Design review of a minibinder against a Flavobacteriaceae HEPN domain protein

An arginine, surrounded by acidic, basic and nonpolar binder side chains, marks this largely helical site on a RiboL-PSP-HEPN domain-containing protein from Flavobacteriaceae. Every structure and binding outcome here is computed rather than measured.

Target sequence, possibly a single domain: MREFQEKVSGEYRNYRDNFRDSYTYIENYGRNKYKSGNYLDFVAKTTNATEICQNEIAEIIRLDYIKSNANNFNVRPKVKNSTDFLRKEILKKNEQHNYNKSLERALYELLQTIRDNITHYGKFEVSENQYERNFVLIKNASIIANNIVKQIEKLEKE

Starting binder, 65 residues: MSEEEEELRMELEVLMAFKIMLIRRIESVGDSDSEEVKELKKQLRRIVEMIEEVLEAMEERRAAQ

Predicted starting complex, target first:
Amino acid sequence: MREFQEKVSGEYRNYRDNFRDSYTYIENYGRNKYKSGNYLDFVAKTTNATEICQNEIAEIIRLDYIKSNANNFNVRPKVKNSTDFLRKEILKKNEQHNYNKSLERALYELLQTIRDNITHYGKFEVSENQYERNFVLIKNASIIANNIVKQIEKLEKE
Amino acid sequence: MSEEEEELRMELEVLMAFKIMLIRRIESVGDSDSEEVKELKKQLRRIVEMIEEVLEAMEERRAAQ
């Protein structure tokens, strides 16, 4: 492992583990409270991370075109599909000027896709540019998921 | 219009929407010296940086044509 990858891999693992823990909390909360196979649909109706975490969302969705001249970033197809869907929902909300619960649910779908891919691909070492992309992805997903956890905790105390 | 140009245009629209949302949040707080406003202004500066990067990428693509 190159020195750069060794230095960054500890931070990546910390964000990955924090993201996994936060997402597990969200799932367990939803399962326990709603008793439904669609529990994330219900949980997404109670949070507004799309109104708070704009920067983290922007960092994730821009990964497809960053370094456009280098063409060095590859987004895994499932994650790209989720970011494309989220992007379209953001534009719908802006045009309609309505509260759009489907936007928050699209964010949850993106987080679920990231969780699923990290579990299967978290040990793969790729080019330095691809590793940096994965780091940005997991860091911002962790921050968003932690924000959702804090919102749920606040709601449960009220 | 190429698929790459369309993606850059959509990204710019998303970033502009986020910029407007952040400006409205800053205005709603009212107190320009609060820690909340200082953090929101930091977030706004980052969004503006991303907008500048997208605009630069669009200009580079036009110059290559």

That arginine is target R62. Binder helix 1 lays V14 against target R87, I90 and L91, and F18 against target Q54, I57, A58 and I90. Helix 2 runs past target N55, E59 and R62. Each round edits the parent, meaning the best design so far.

In round 1, with L22Y, the modelled complex seems more loosely bound. Binder L22 only grazes target Q54 and N55, whereas the larger tyrosine rests against both. However, binder E11 loses its contact with target R62, which may outweigh the gain. The parent stays.

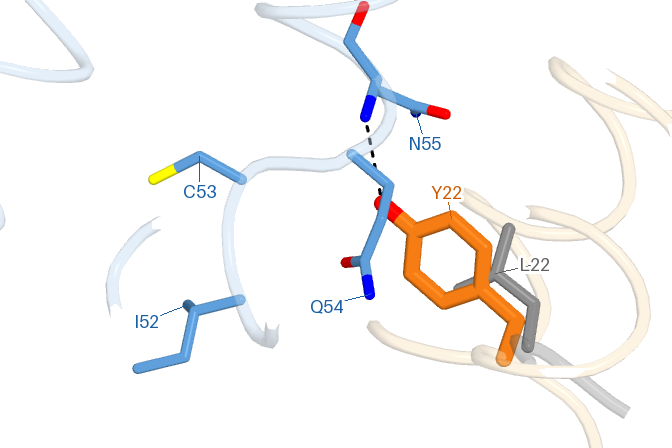
L22Y beside target Q54 and N55, with the old side chain gray, the new one orange and target residues blue. Throughout, dashed lines are the polar contacts of just the one model drawn; the description keeps to bonds found in a majority of the models.

When round 2 introduces E13L, predicted binding is greatly weakened. Binder E13 merely brushes target L91, and the variant cannot be placed reliably. So slight a contact does not explain the loss, and the edit is dropped.

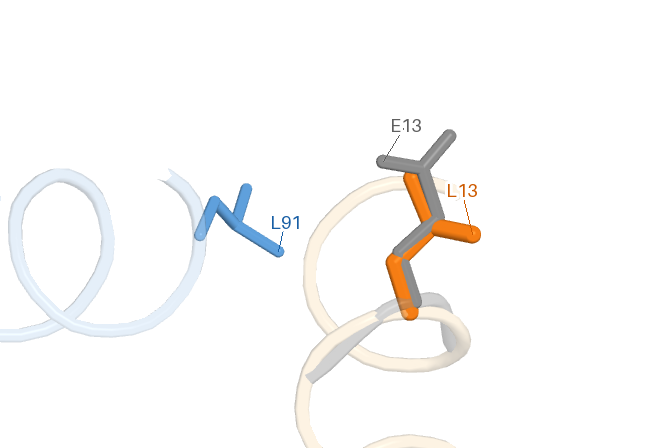
E13L laid onto the parent's pose, near target L91.

Round 3, R25E, is a large predicted regression from the parent. Binder R25 hydrogen-bonds to the backbone of target E51. Glutamate cannot donate that bond and brings negative charge toward an acidic residue, which may be why no dependable pose emerges.

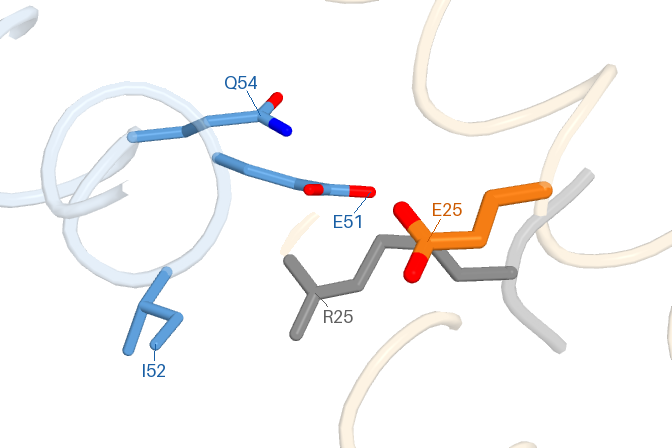
R25E with target E51, I52 and Q54.

In round 4, V14T is expected to render the binder much less potent. Binder V14 sits against target R87, I90 and L91, while the variant's placement is uncertain. Threonine is similar in size, so the likely cost is a hydroxyl in a largely nonpolar patch.

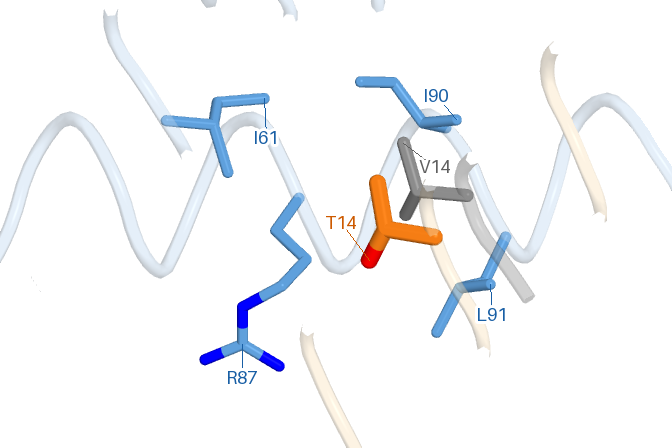
V14T among target I61, R87, I90 and L91.

With E13V and Q43S in round 5, the modelled complex seems far more loosely bound. In the parent, binder E13 skims target L91, and binder Q43 meets target N55 through packing and a backbone hydrogen bond. Serine may be too short to keep that packing, but there is no trustworthy pose and neither edit is isolated.

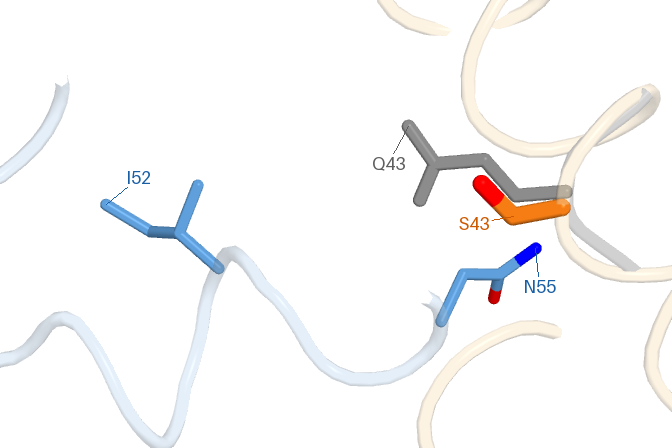
Q43S laid onto the parent's pose, beside target I52 and N55.

When F18S and R46Y enter in round 6, predicted binding falls sharply. The edits remove the binder's ring from target Q54, I57, A58 and I90, and the charge that pairs with target E59. Either loss could explain why the variant finds no settled position.

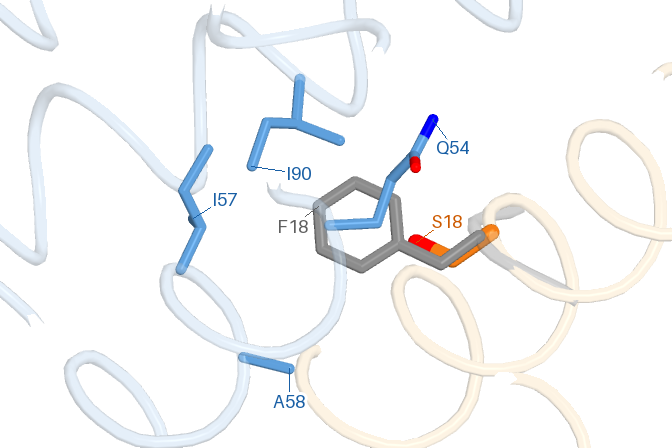
F18S laid onto the parent's pose, with target Q54, I57, A58 and I90.

Round 7, Q43R, is a large predicted improvement on the parent. Binder R43 keeps glutamine's contacts with target N55 and adds a salt bridge to target E56 and a hydrogen bond to the backbone of target I52. Binder R25 also gains a bond to that backbone. A long, positive side chain appears to suit this acidic stretch, and Q43R is carried forward.

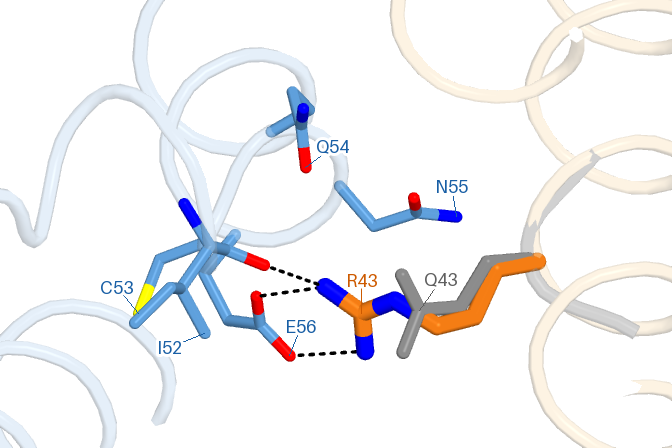
Q43R with target I52, N55 and E56.

In round 8, F18Y and R43K are predicted to make the binder far less potent. Tyrosine adds a hydroxyl to the ring lying against target I57, A58 and I90. Lysine keeps the charge facing target E56 but lacks arginine's broad hydrogen-bonding group. Without a reliable pose, either change remains suspect.

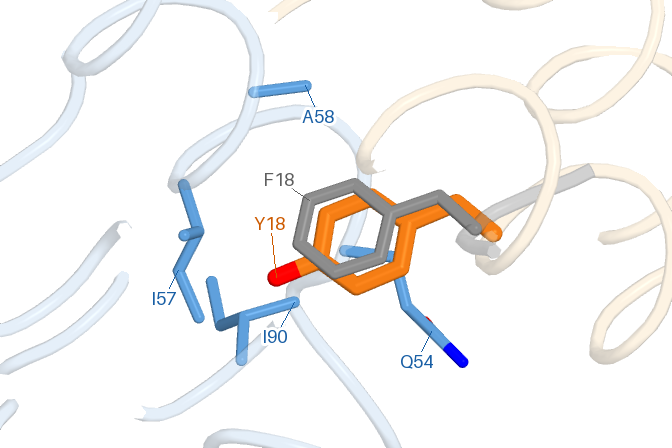
F18Y with target Q54, I57, A58 and I90.

With E11H and L22Y in round 9, the modelled complex seems more tightly bound. In this parent, binder E11 touches target R62 and Y65 and forms a salt bridge with target R87; histidine instead lies against target I61 and Y65. Binder Y22 turns leucine's glancing contact with target N55 into packing and a hydrogen bond. Meanwhile, binder F18 loses target I57, and binder R25 loses its bonds to target I52 and Q54. Both edits are kept. Since L22Y alone fares worse in round 1, the gain may come from H11 or from the tyrosine's changed surroundings.

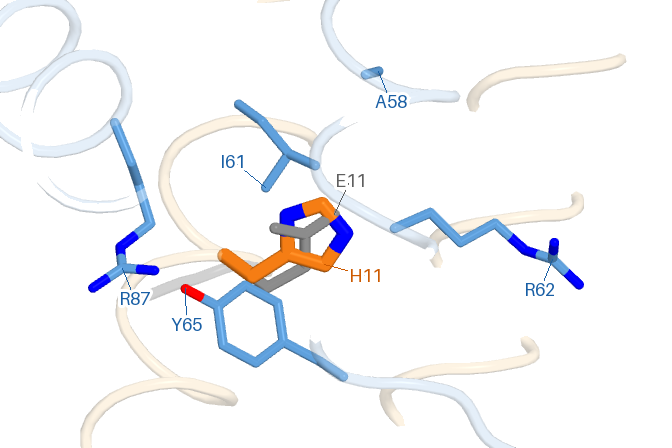
E11H with target I61, R62, Y65 and R87.

When round 10 introduces M10E, L15F and E59A into the parent, predicted binding improves. Binder M10 lies against target R87, K88 and L91; glutamate still packs against R87 and L91 and forms salt bridges with both basic residues. Binder L15 scarcely reaches target A58, whereas phenylalanine covers target A58, I61 and Y65. Binder position 59 makes no lasting contact before or after. Binder H11 gains a hydrogen bond to the backbone of target I61 and picks up contact with target R87 as binder V14 loses it. Charge pairing and fuller packing may both help, and all three edits are carried forward.

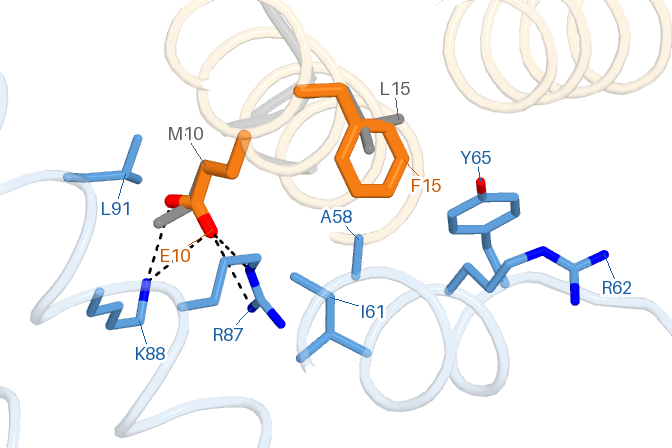
M10E and L15F with target A58, I61, Y65, R87, K88 and L91.

Round 11, E53N, is a steep predicted step back. Binder E53 forms a salt bridge with target R62, hydrogen-bonds to target Y65, and rests against target Y65 and I66. The shorter, neutral asparagine probably cannot maintain this arrangement, and the variant has no convincing pose.

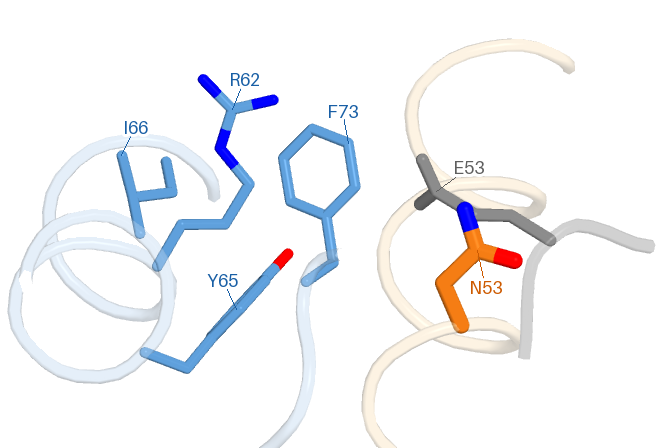
E53N with target R62, Y65, I66 and F73.

In round 12, E10R is expected to leave the binder less potent. The salt bridges to target R87 and K88 give way to a positive charge close to R87, so repulsion is a likely cause. Binder F15 also loses target I61. Added packing from binder V14 and E53 apparently does not compensate, and E10 stays.

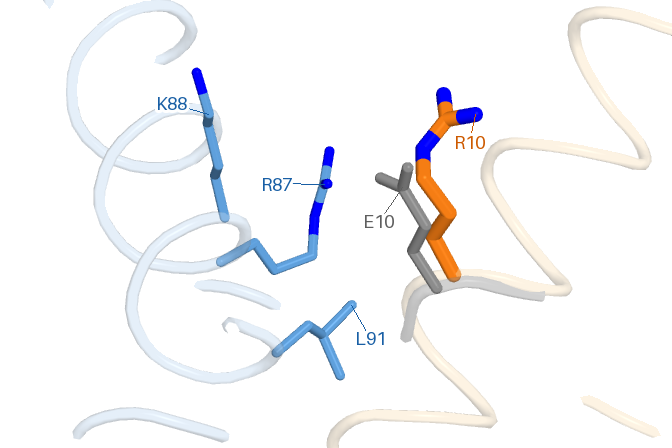
E10R with target R87, K88 and L91.

With E10D, I47M and E53Q in round 13, the modelled complex seems much more loosely bound. The edits shorten the acid paired with target R87 and K88, reshape a contact with target N55, and neutralize the partner of target R62. The variant's position is unresolved. The result echoes round 11, but the three effects cannot be separated.

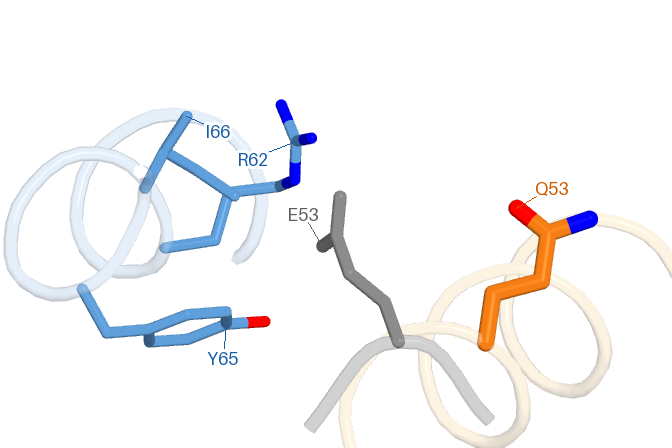
E53Q laid onto the parent's pose, with target R62, Y65 and I66.

When E7K, F15Y and E53L enter in round 14, predicted binding is greatly weakened. Binder E7 pairs with target K80 but lies near the like charges of target D64 and D84; lysine pairs with D64 and faces K80 instead. Binder Y15 keeps target A58 and bonds to the backbone of target R62, but gives up target I61 and Y65. Binder L53 hardly reaches target R62 and loses glutamate's other contacts. The losses around target Y65 and R62 plausibly outweigh the new bonds.

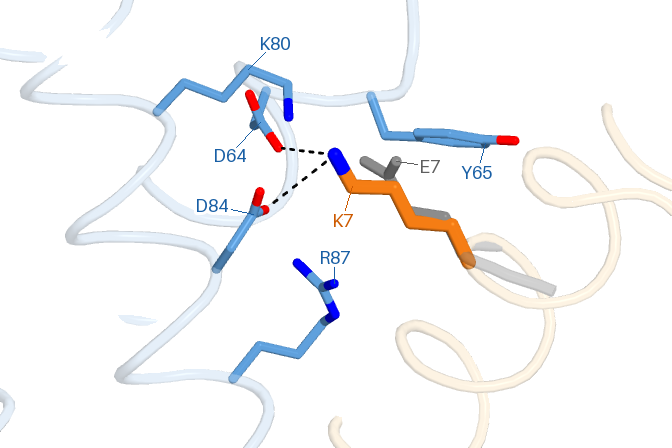
E7K with target D64, K80, D84 and R87.

Round 15, E13K with F15I, is a large predicted regression. Binder E13 now rests on target L91 near target E95, so lysine might offer a better charge match. Isoleucine, however, removes the ring spanning target A58, I61 and Y65. No reliable pose shows which edit does the damage.

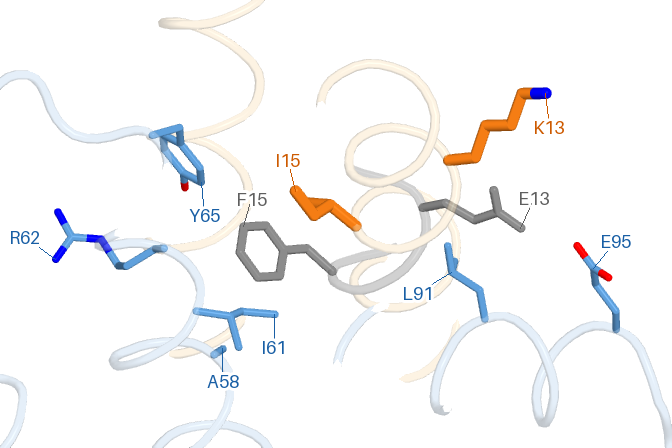
F15I and E13K laid onto the parent's pose, with target A58, I61, Y65, L91 and E95.

In round 16, F18Q and V54W are predicted to render the binder far less potent. In the parent, binder F18 meets target Q54, A58 and I90, and binder V54 meets target Y65. The variant docks differently, with its Q18 hydrogen-bonded to target N28 and its W54 against target R31 and K35. Lost nonpolar packing, added bulk or both may displace it.

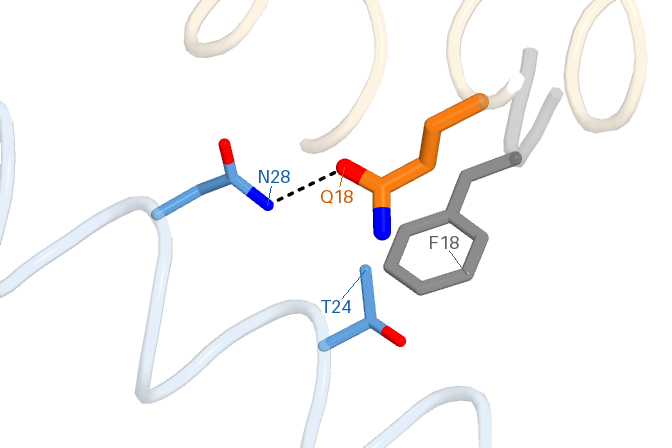
F18Q with the old binder laid onto the new pose, near target T24 and N28.

With E7L, H11N and M21S in round 17, the modelled complex seems far more loosely bound. Binder position 7 lets go of target K80 and R87, and position 21 of target Q54. Binder N11 only brushes target Y65, where histidine also engages target I61 and R87. The pose shifts, and binder E10 loses its salt bridges and binder R25 its backbone bond, suggesting that these contacts depend on one another.

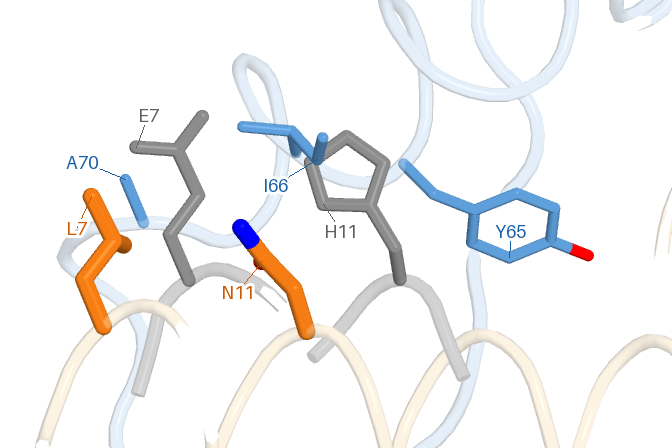
H11N and E7L with the old binder laid onto the new pose, near target Y65, I66 and A70.

When round 18 introduces F18W and Y22F, predicted binding drops steeply. Tryptophan may be too bulky for the space beside target Q54, A58 and I90, and phenylalanine lacks the hydroxyl that bonds to target N55. The variant cannot be placed with confidence, so both explanations remain open.

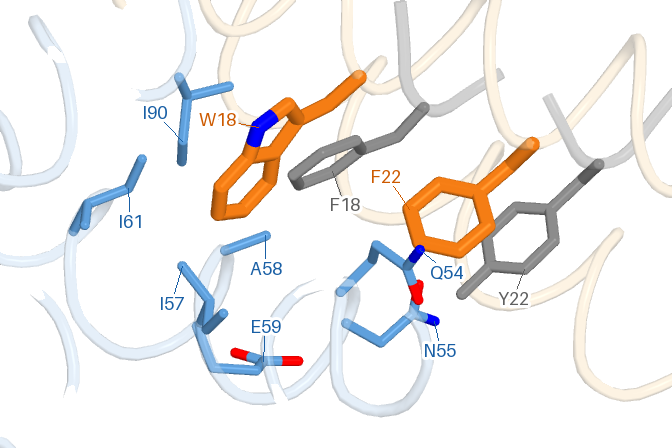
F18W and Y22F laid onto the parent's pose, with target Q54, N55, A58 and I90.

The best design overall comes from round 10 and carries M10E, E11H, L15F, L22Y, Q43R and E59A. Its interface is modelled with confidence, and its predicted binding is far better than that of the start.

Final sequence: MSEEEEELREHLEVFMAFKIMYIRRIESVGDSDSEEVKELKKRLRRIVEMIEEVLEAMAERRAAQ

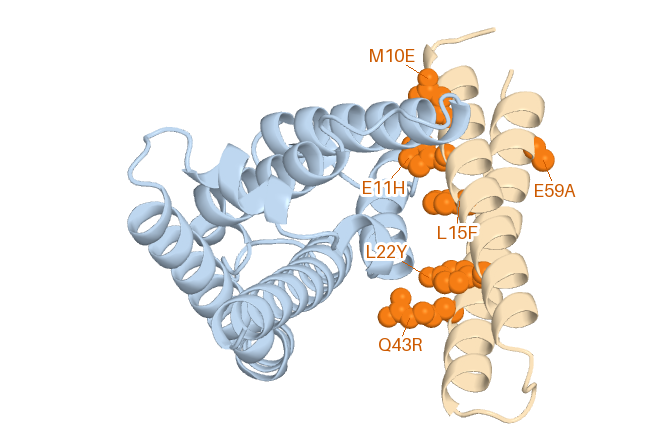
The whole final complex, with the target pale blue, the binder pale orange and side chains that differ from the start as orange spheres.

The predictions favor a nonpolar centre bordered by matched charges. The clearest evidence, from single edits, supports binder arginines at 43 and 25, facing target E56 and the backbone of target E51. It also supports binder glutamates at 53, facing target R62 and Y65, and at 10, facing target R87 and K88. In the centre, binder position 14 favors valine over a polar residue against target I90 and L91. Binder E13 is worth keeping too, although its contacts do not explain why.

Combined edits suggest, less directly, keeping binder F18 against target A58 and I90, binder F15 and H11 against target I61 and Y65, and binder Y22 at target N55 when H11 and R43 accompany it. The predictions disfavor charge reversal at binder 10 or 25, a neutral residue at 53, and added polarity in the centre. Even conservative replacements of binder F18 deserve caution, since every variant that changes it, always alongside another edit, is predicted to bind far worse.